Designing a minibinder for a Campylobacter ABM domain-containing protein

The target is an ABM domain-containing protein from an unclassified Campylobacter.

Target sequence, possibly a single domain: MNEQISIVVITKPVNSDIKVVKEVIEKAVNSAFNEAGTLMYEWSINGDELHVIERYKDKEAVLAHIKNLASLVEELPKLGVTSKFYIYGEVGDEVKKLLEPRGAVFMSKIGGFIK

Starting binder sequence: SASTLTPEQVAELAELLEDKFLSDGGYDLEDLNEIIKKFAKSKADVREVAAADDDLPDEFYEKLADKVFPGEN

The two are predicted to dock like this:
Amino acid sequence: MNEQISIVVITKPVNSDIKVVKEVIEKAVNSAFNEAGTLMYEWSINGDELHVIERYKDKEAVLAHIKNLASLVEELPKLGVTSKFYIYGEVGDEVKKLLEPRGAVFMSKIGGFIK
Amino acid sequence: SASTLTPEQVAELAELLEDKFLSDGGYDLEDLNEIIKKFAKSKADVREVAAADDDLPDEFYEKLADKVFPGEN
């Protein structure tokens, strides 16, 4: 049974200085790397569109990541405003409670696999 | 130094900070700072809130305390 959760976040950078954006991303990546249940955490950019693609062991790992993000409270606003926020998998009520007010879209799987 | 906050003030600050940090559309650091200032007058007050909040990490509170009460220990 697949308990893993995927998340896609799309953000428009508020800071035009790419060096500042890259420094914040480096801190976020290092923090996420130390999270036991965070399996993938990849940032990509094209023009003014910044994506992070994330994979978590289970819904508990998602919750742990969300709480750990507060350690980056000063850094995160430098990355810009989230414009799209998509959740794939069953995150449960606690995660939904946290993310629904932030405009998260909870996608229902209709096919596919992960090897 | 000792915190001067009541248990009710501690609980209210933690709830307001959790709601603001986790709210839709993100947050503004100034909004978090203003929430701290609602009751807290020192880093000791902020540490008392941190000790009571199981959901937000100590680093969150330490960074905000440093911003709002610079130069204190």

All structures and effects on binding described here are inferred by computation, not measured.

The first mutant has glutamine in place of Tyr27 and leucine in place of Asp55, both in binder loops, and is predicted to destabilize the complex. In the starting design, Tyr27 lies against the target's Val73 and Pro77 and hydrogen-bonds to the Val73 backbone, while Asp55 forms a salt bridge with target Lys67. The mutant cannot be placed reliably on the target, and either change could be responsible.

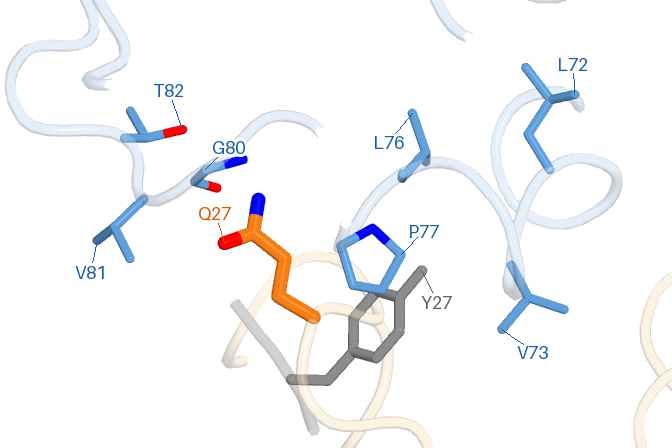
Glutamine in place of Tyr27, overlaid on the earlier pose near target Val73 and Pro77, with the old side chain gray, the new one orange and target residues blue. In every panel, a dashed line is a polar contact in that particular model; the description keeps to bonds found in a majority of the models.

Tyrosine in place of both Pro57, in a loop, and Phe60, in helix 4, is predicted to destabilize the complex greatly. The original proline touches the target's Ala70 and Ser71, and the phenylalanine covers Ala70 and Val73. No dependable binding geometry emerges for the tyrosines; this patch of small side chains may not accommodate extra bulk or a buried hydroxyl.

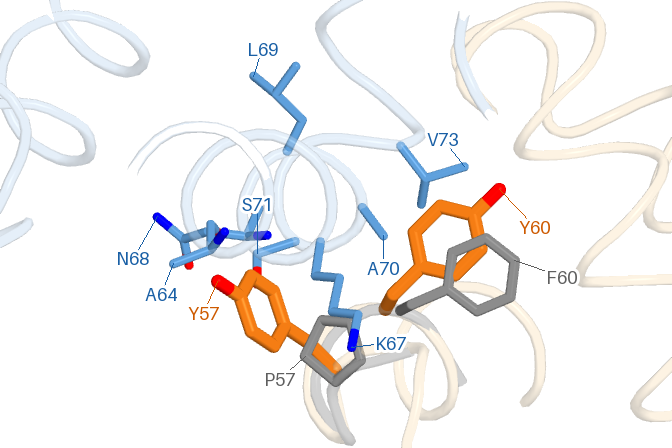
Tyrosines in place of Pro57 and Phe60, overlaid on the earlier pose near target Ala70, Ser71 and Val73.

With only leucine in place of Asp55, the predicted stability of the complex is about unchanged. The salt bridge to target Lys67 gives way to packing against the target's Ile66, Lys67 and Leu98, apparently an even trade, and the substitution is not kept. This points to glutamine at binder position 27 as the likely problem in the first mutant.

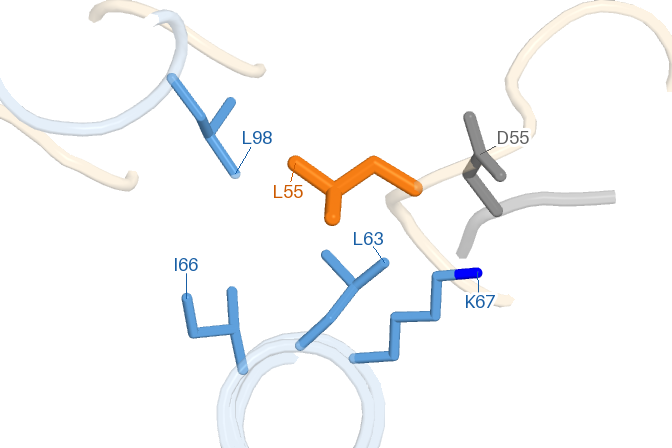
Leucine in place of Asp55, with target Ile66, Lys67 and Leu98.

Glycine in place of Pro57 is predicted to destabilize the complex. The proline ring rests on target Ala70 and Ser71, and without it the binder's position becomes uncertain. Glycine offers no side chain and frees the backbone, so the loop probably loses both packing and rigidity.

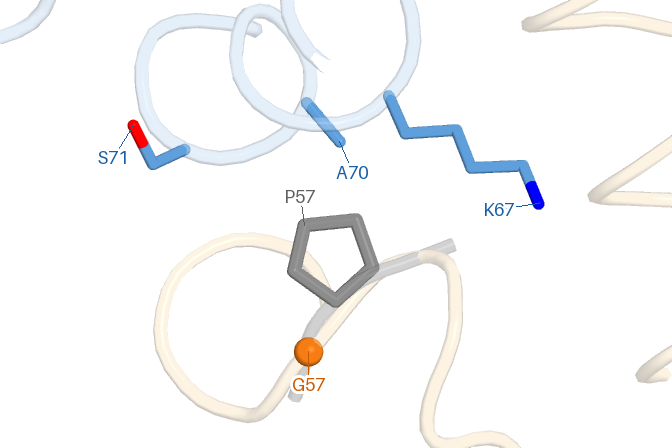
Glycine in place of Pro57, with target Lys67, Ala70 and Ser71.

Putting tyrosine in place of the binder's Lys67, in helix 4, is predicted to destabilize the complex severely. The lysine only grazes target Glu74, and the mutant has no reliable placement, so contacts explain little. Exchanging a positive charge for a bulky ring near an acidic residue may be unfavorable.

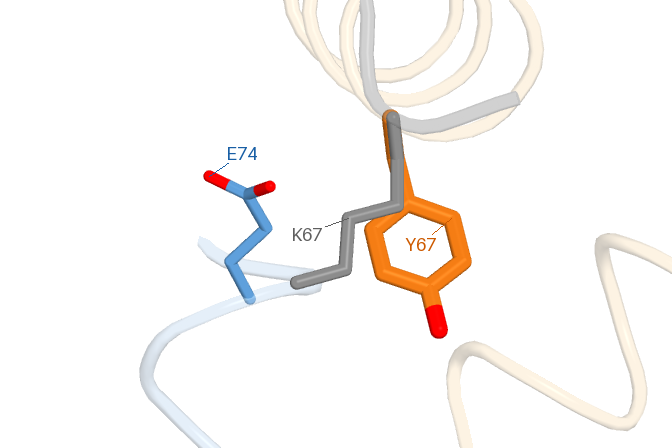
Tyrosine in place of binder Lys67, overlaid on the earlier pose near target Glu74.

The next mutant combines lysine in place of Leu22, in helix 1, with asparagine in place of Lys63, in helix 4. It is predicted to destabilize the complex greatly. Leu22 makes a hydrophobic contact with target Leu98. Lys63 stretches across the target's Val73 and Glu74, hydrogen-bonds to its Ser71 backbone and pairs with its Glu75. The new contacts are unresolved, but a charge should suit Leu98 poorly, and short, neutral asparagine cannot form the salt bridge.

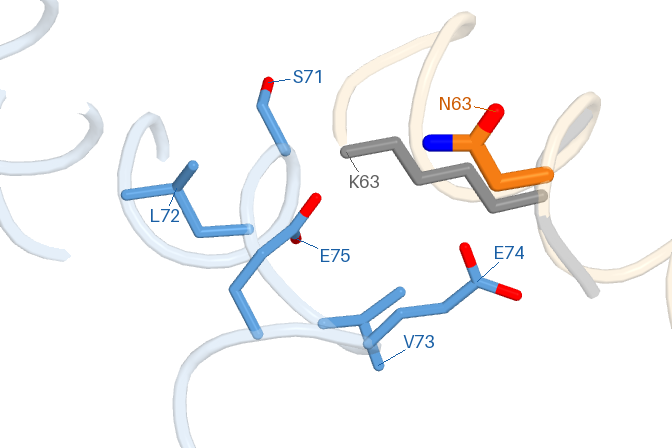
Asparagine in place of Lys63, overlaid on the earlier pose near target Ser71 through Glu75.

Valine in place of Tyr27 is predicted to destabilize the complex by a wide margin. The binder no longer settles into a clear position. Although hydrophobic, valine is probably too short to cover target Val73 and Pro77, and it has no hydroxyl for the hydrogen bond.

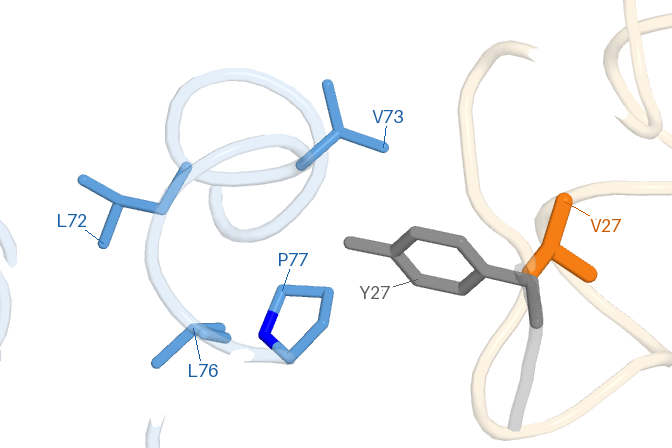
Valine in place of Tyr27, with target Val73, Leu76 and Pro77.

Together, phenylalanine in place of Tyr27 and glutamine in place of Leu32, in helix 2, are predicted to destabilize the complex sharply. Phenylalanine keeps the ring but lacks the hydroxyl that reaches the backbone of target Val73. Leu32 only brushes that valine, though a polar replacement could disturb the binder's own packing. The mutant's placement is uncertain, and the two effects cannot be separated.

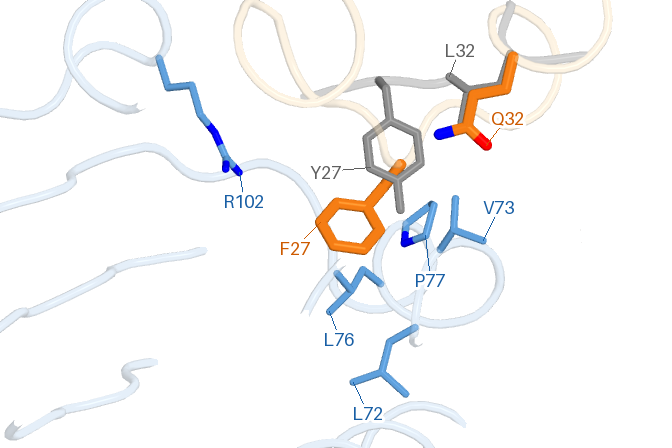
Phenylalanine in place of Tyr27 and glutamine in place of Leu32, overlaid on the earlier pose near target Val73 and Pro77.

Asparagine in place of Asp55 is predicted to leave the complex about as stable as before. The neutral amide gives up the salt bridge to target Lys67 and touches target Leu98 instead. As with leucine, the charge here seems dispensable. The starting sequence remains the best design so far.

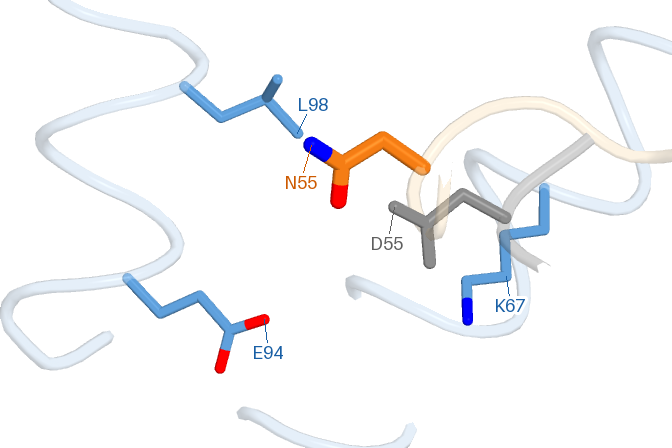
Asparagine in place of Asp55, with target Lys67, Glu94 and Leu98.

Arginine in place of the binder's Lys67 is predicted to stabilize the complex. Where lysine hardly reaches target Glu74, arginine lies against it and forms a salt bridge, plausibly thanks to its greater length and broad guanidinium group. Elsewhere, binder Asp19 pairs with target Arg102 and binder Asp55 loses its bridge to target Lys67. Both shifts also occur in the two single mutants at position 55, so the Glu74 pairing is the likelier source of the gain. This mutant becomes the best design so far.

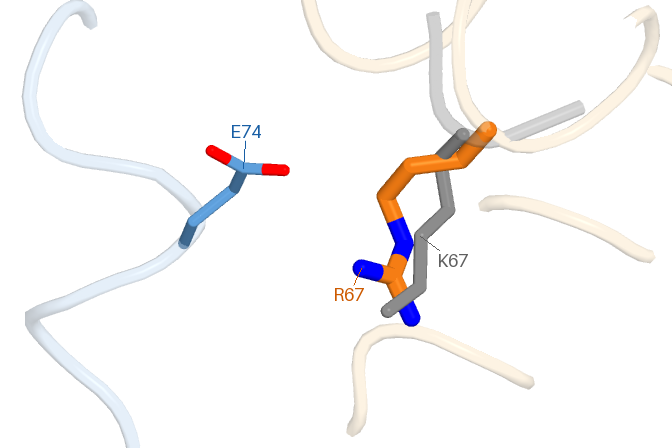
Arginine in place of binder Lys67, with target Glu74.

On that background, phenylalanine in place of Leu22 and leucine in place of Asp55 are predicted to stabilize the complex. Phe22 retains contact with the target's Leu98 and Arg102 and also reaches its Ile66. Leu55 nestles against target Lys67 and Leu98, where the aspartate now makes only a glancing contact with Lys67. The pair appears to cover the hydrophobic patch around Leu98 more fully, though neither is tested alone on this background. Both are carried forward.

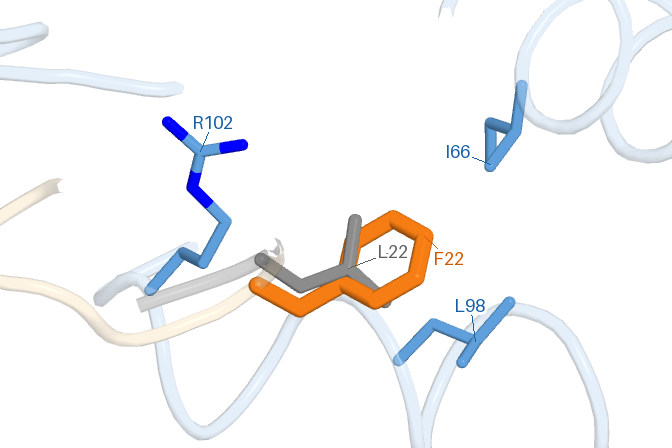
Phenylalanine in place of Leu22, with target Ile66, Leu98 and Arg102.

In helix 2, isoleucine in place of both Leu29 and Leu32 is predicted to destabilize the complex greatly. Position 29 still touches target Val73 and Glu74, while position 32 loses its faint contact with Val73, and binder Lys63 also slips off that valine. These small changes do not explain so large an effect. Isoleucine branches close to the backbone and may fit this helix less well.

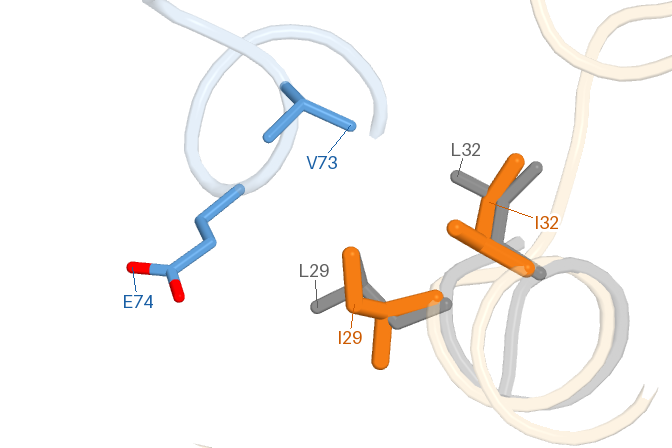
Isoleucines in place of Leu29 and Leu32, with target Val73 and Glu74.

Another mutant carries lysine in place of Phe21, in helix 1, and threonine in place of Ser23, in the adjoining loop. The pair is predicted to destabilize the complex severely. Phe21 sits on the target's nonpolar Ala70, Val73 and Leu76, whereas Ser23 only skims target Arg102. No trustworthy arrangement is found for the mutant. A charge on that nonpolar surface is a plausible cause, but threonine may contribute.

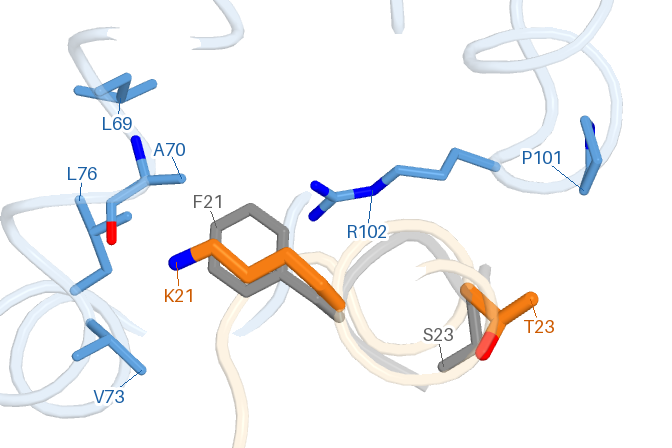
Lysine in place of Phe21 and threonine in place of Ser23, overlaid on the earlier pose near target Ala70, Val73, Leu76 and Arg102.

Lysine in place of Ala14, in helix 1, with leucine in place of Asn33, in helix 2, is predicted to stabilize the complex. Neither position makes lasting contact with the target before or after. Target Val73 does gain binder Leu64 as a neighbor and lose binder Leu29, so the benefit may be indirect, perhaps through the way the helices pack. Both substitutions join the best design so far.

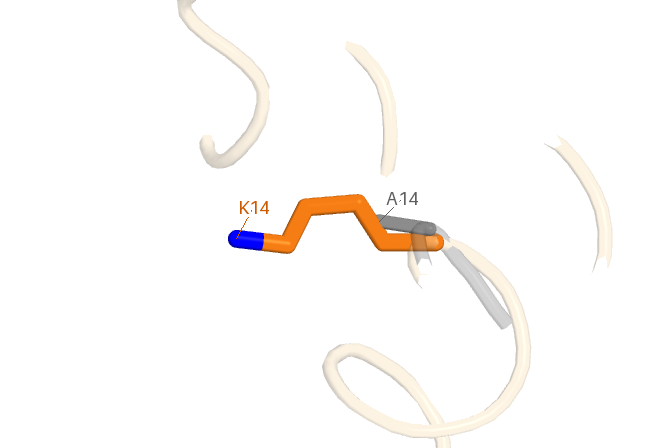
Lysine in place of Ala14, with no target residue near enough to draw.

In helix 4, glycine in place of Phe60 and histidine in place of Lys63 are predicted to destabilize the complex greatly. Glycine removes the ring that covers target Ala70 and Val73, and it tends to weaken helices. Histidine, shorter than lysine and mostly neutral, is unlikely to keep the links to target Ser71 and Glu75. Where this mutant would sit remains unclear.

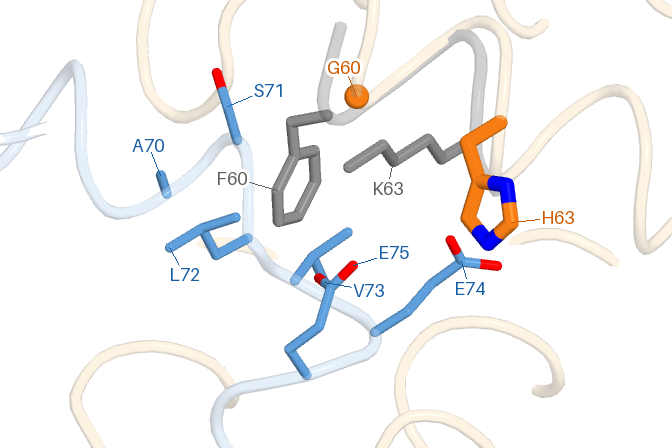
Glycine in place of Phe60 and histidine in place of Lys63, overlaid on the earlier pose near target Ala70 through Glu75.

With tryptophan in place of Tyr27 and leucine in place of Glu59, in helix 4, the mutant is predicted to destabilize the complex strongly. Tryptophan keeps contact with target Pro77 and adds the target's Leu69, Leu76 and Arg102, but loses both the packing and the hydrogen bond at Val73. Binder Phe22 and Asp24 also stop packing against Arg102. Leu59 touches target Ser71 just as glutamate does. The larger ring may displace its neighbors, although a cost from leucine cannot be excluded, and neither substitution is kept.

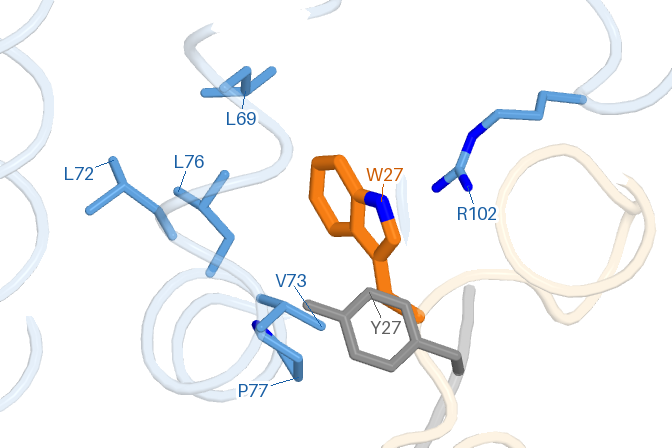
Tryptophan in place of Tyr27, with target Leu69, Val73, Leu76, Pro77 and Arg102.

The best design overall differs from the start by Lys14, Phe22, Leu33, Leu55 and Arg67. It is predicted to form a far more stable complex, with a confidently modelled interface.

Final binder sequence: SASTLTPEQVAELKELLEDKFFSDGGYDLEDLLEIIKKFAKSKADVREVAAADDLLPDEFYEKLADRVFPGEN

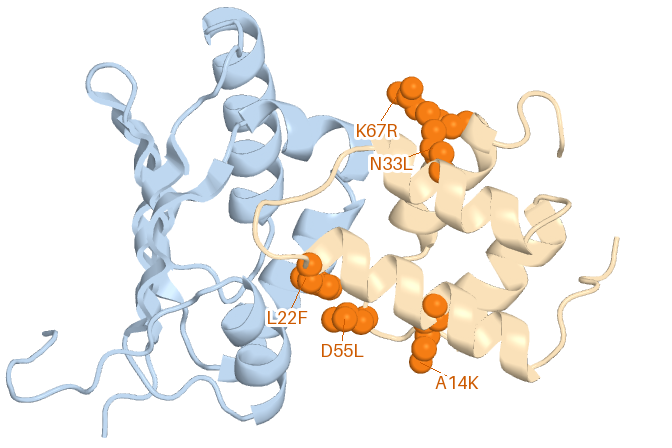
The final complex, with the target pale blue, the binder pale orange and the substituted side chains as orange spheres.

Against this target, the predictions favor hydrophobic cover over two patches. Binder Phe21 and Phe60 cover target Ala70 and Val73, flanked by binder Pro57 and Leu64, while binder Phe22 and Leu55 cover the area around target Leu98. Binder position 27 is best served by tyrosine, which offers both a ring and a hydrogen bond to the backbone of target Val73. Long, positive side chains suit the acidic edge, with binder Lys63 meeting target Glu75 and binder Arg67 meeting target Glu74. Binder position 55 needs no charge, and positions outside the interface are worth exploring.

The predictions argue against valine at binder position 27, glycine at 57 and tyrosine at 67. Less certainly, because the evidence comes from paired substitutions, they also discourage the other replacements tried for Tyr27, lysine at 21 or 22, isoleucines at 29 and 32, and giving up Phe60 or Lys63.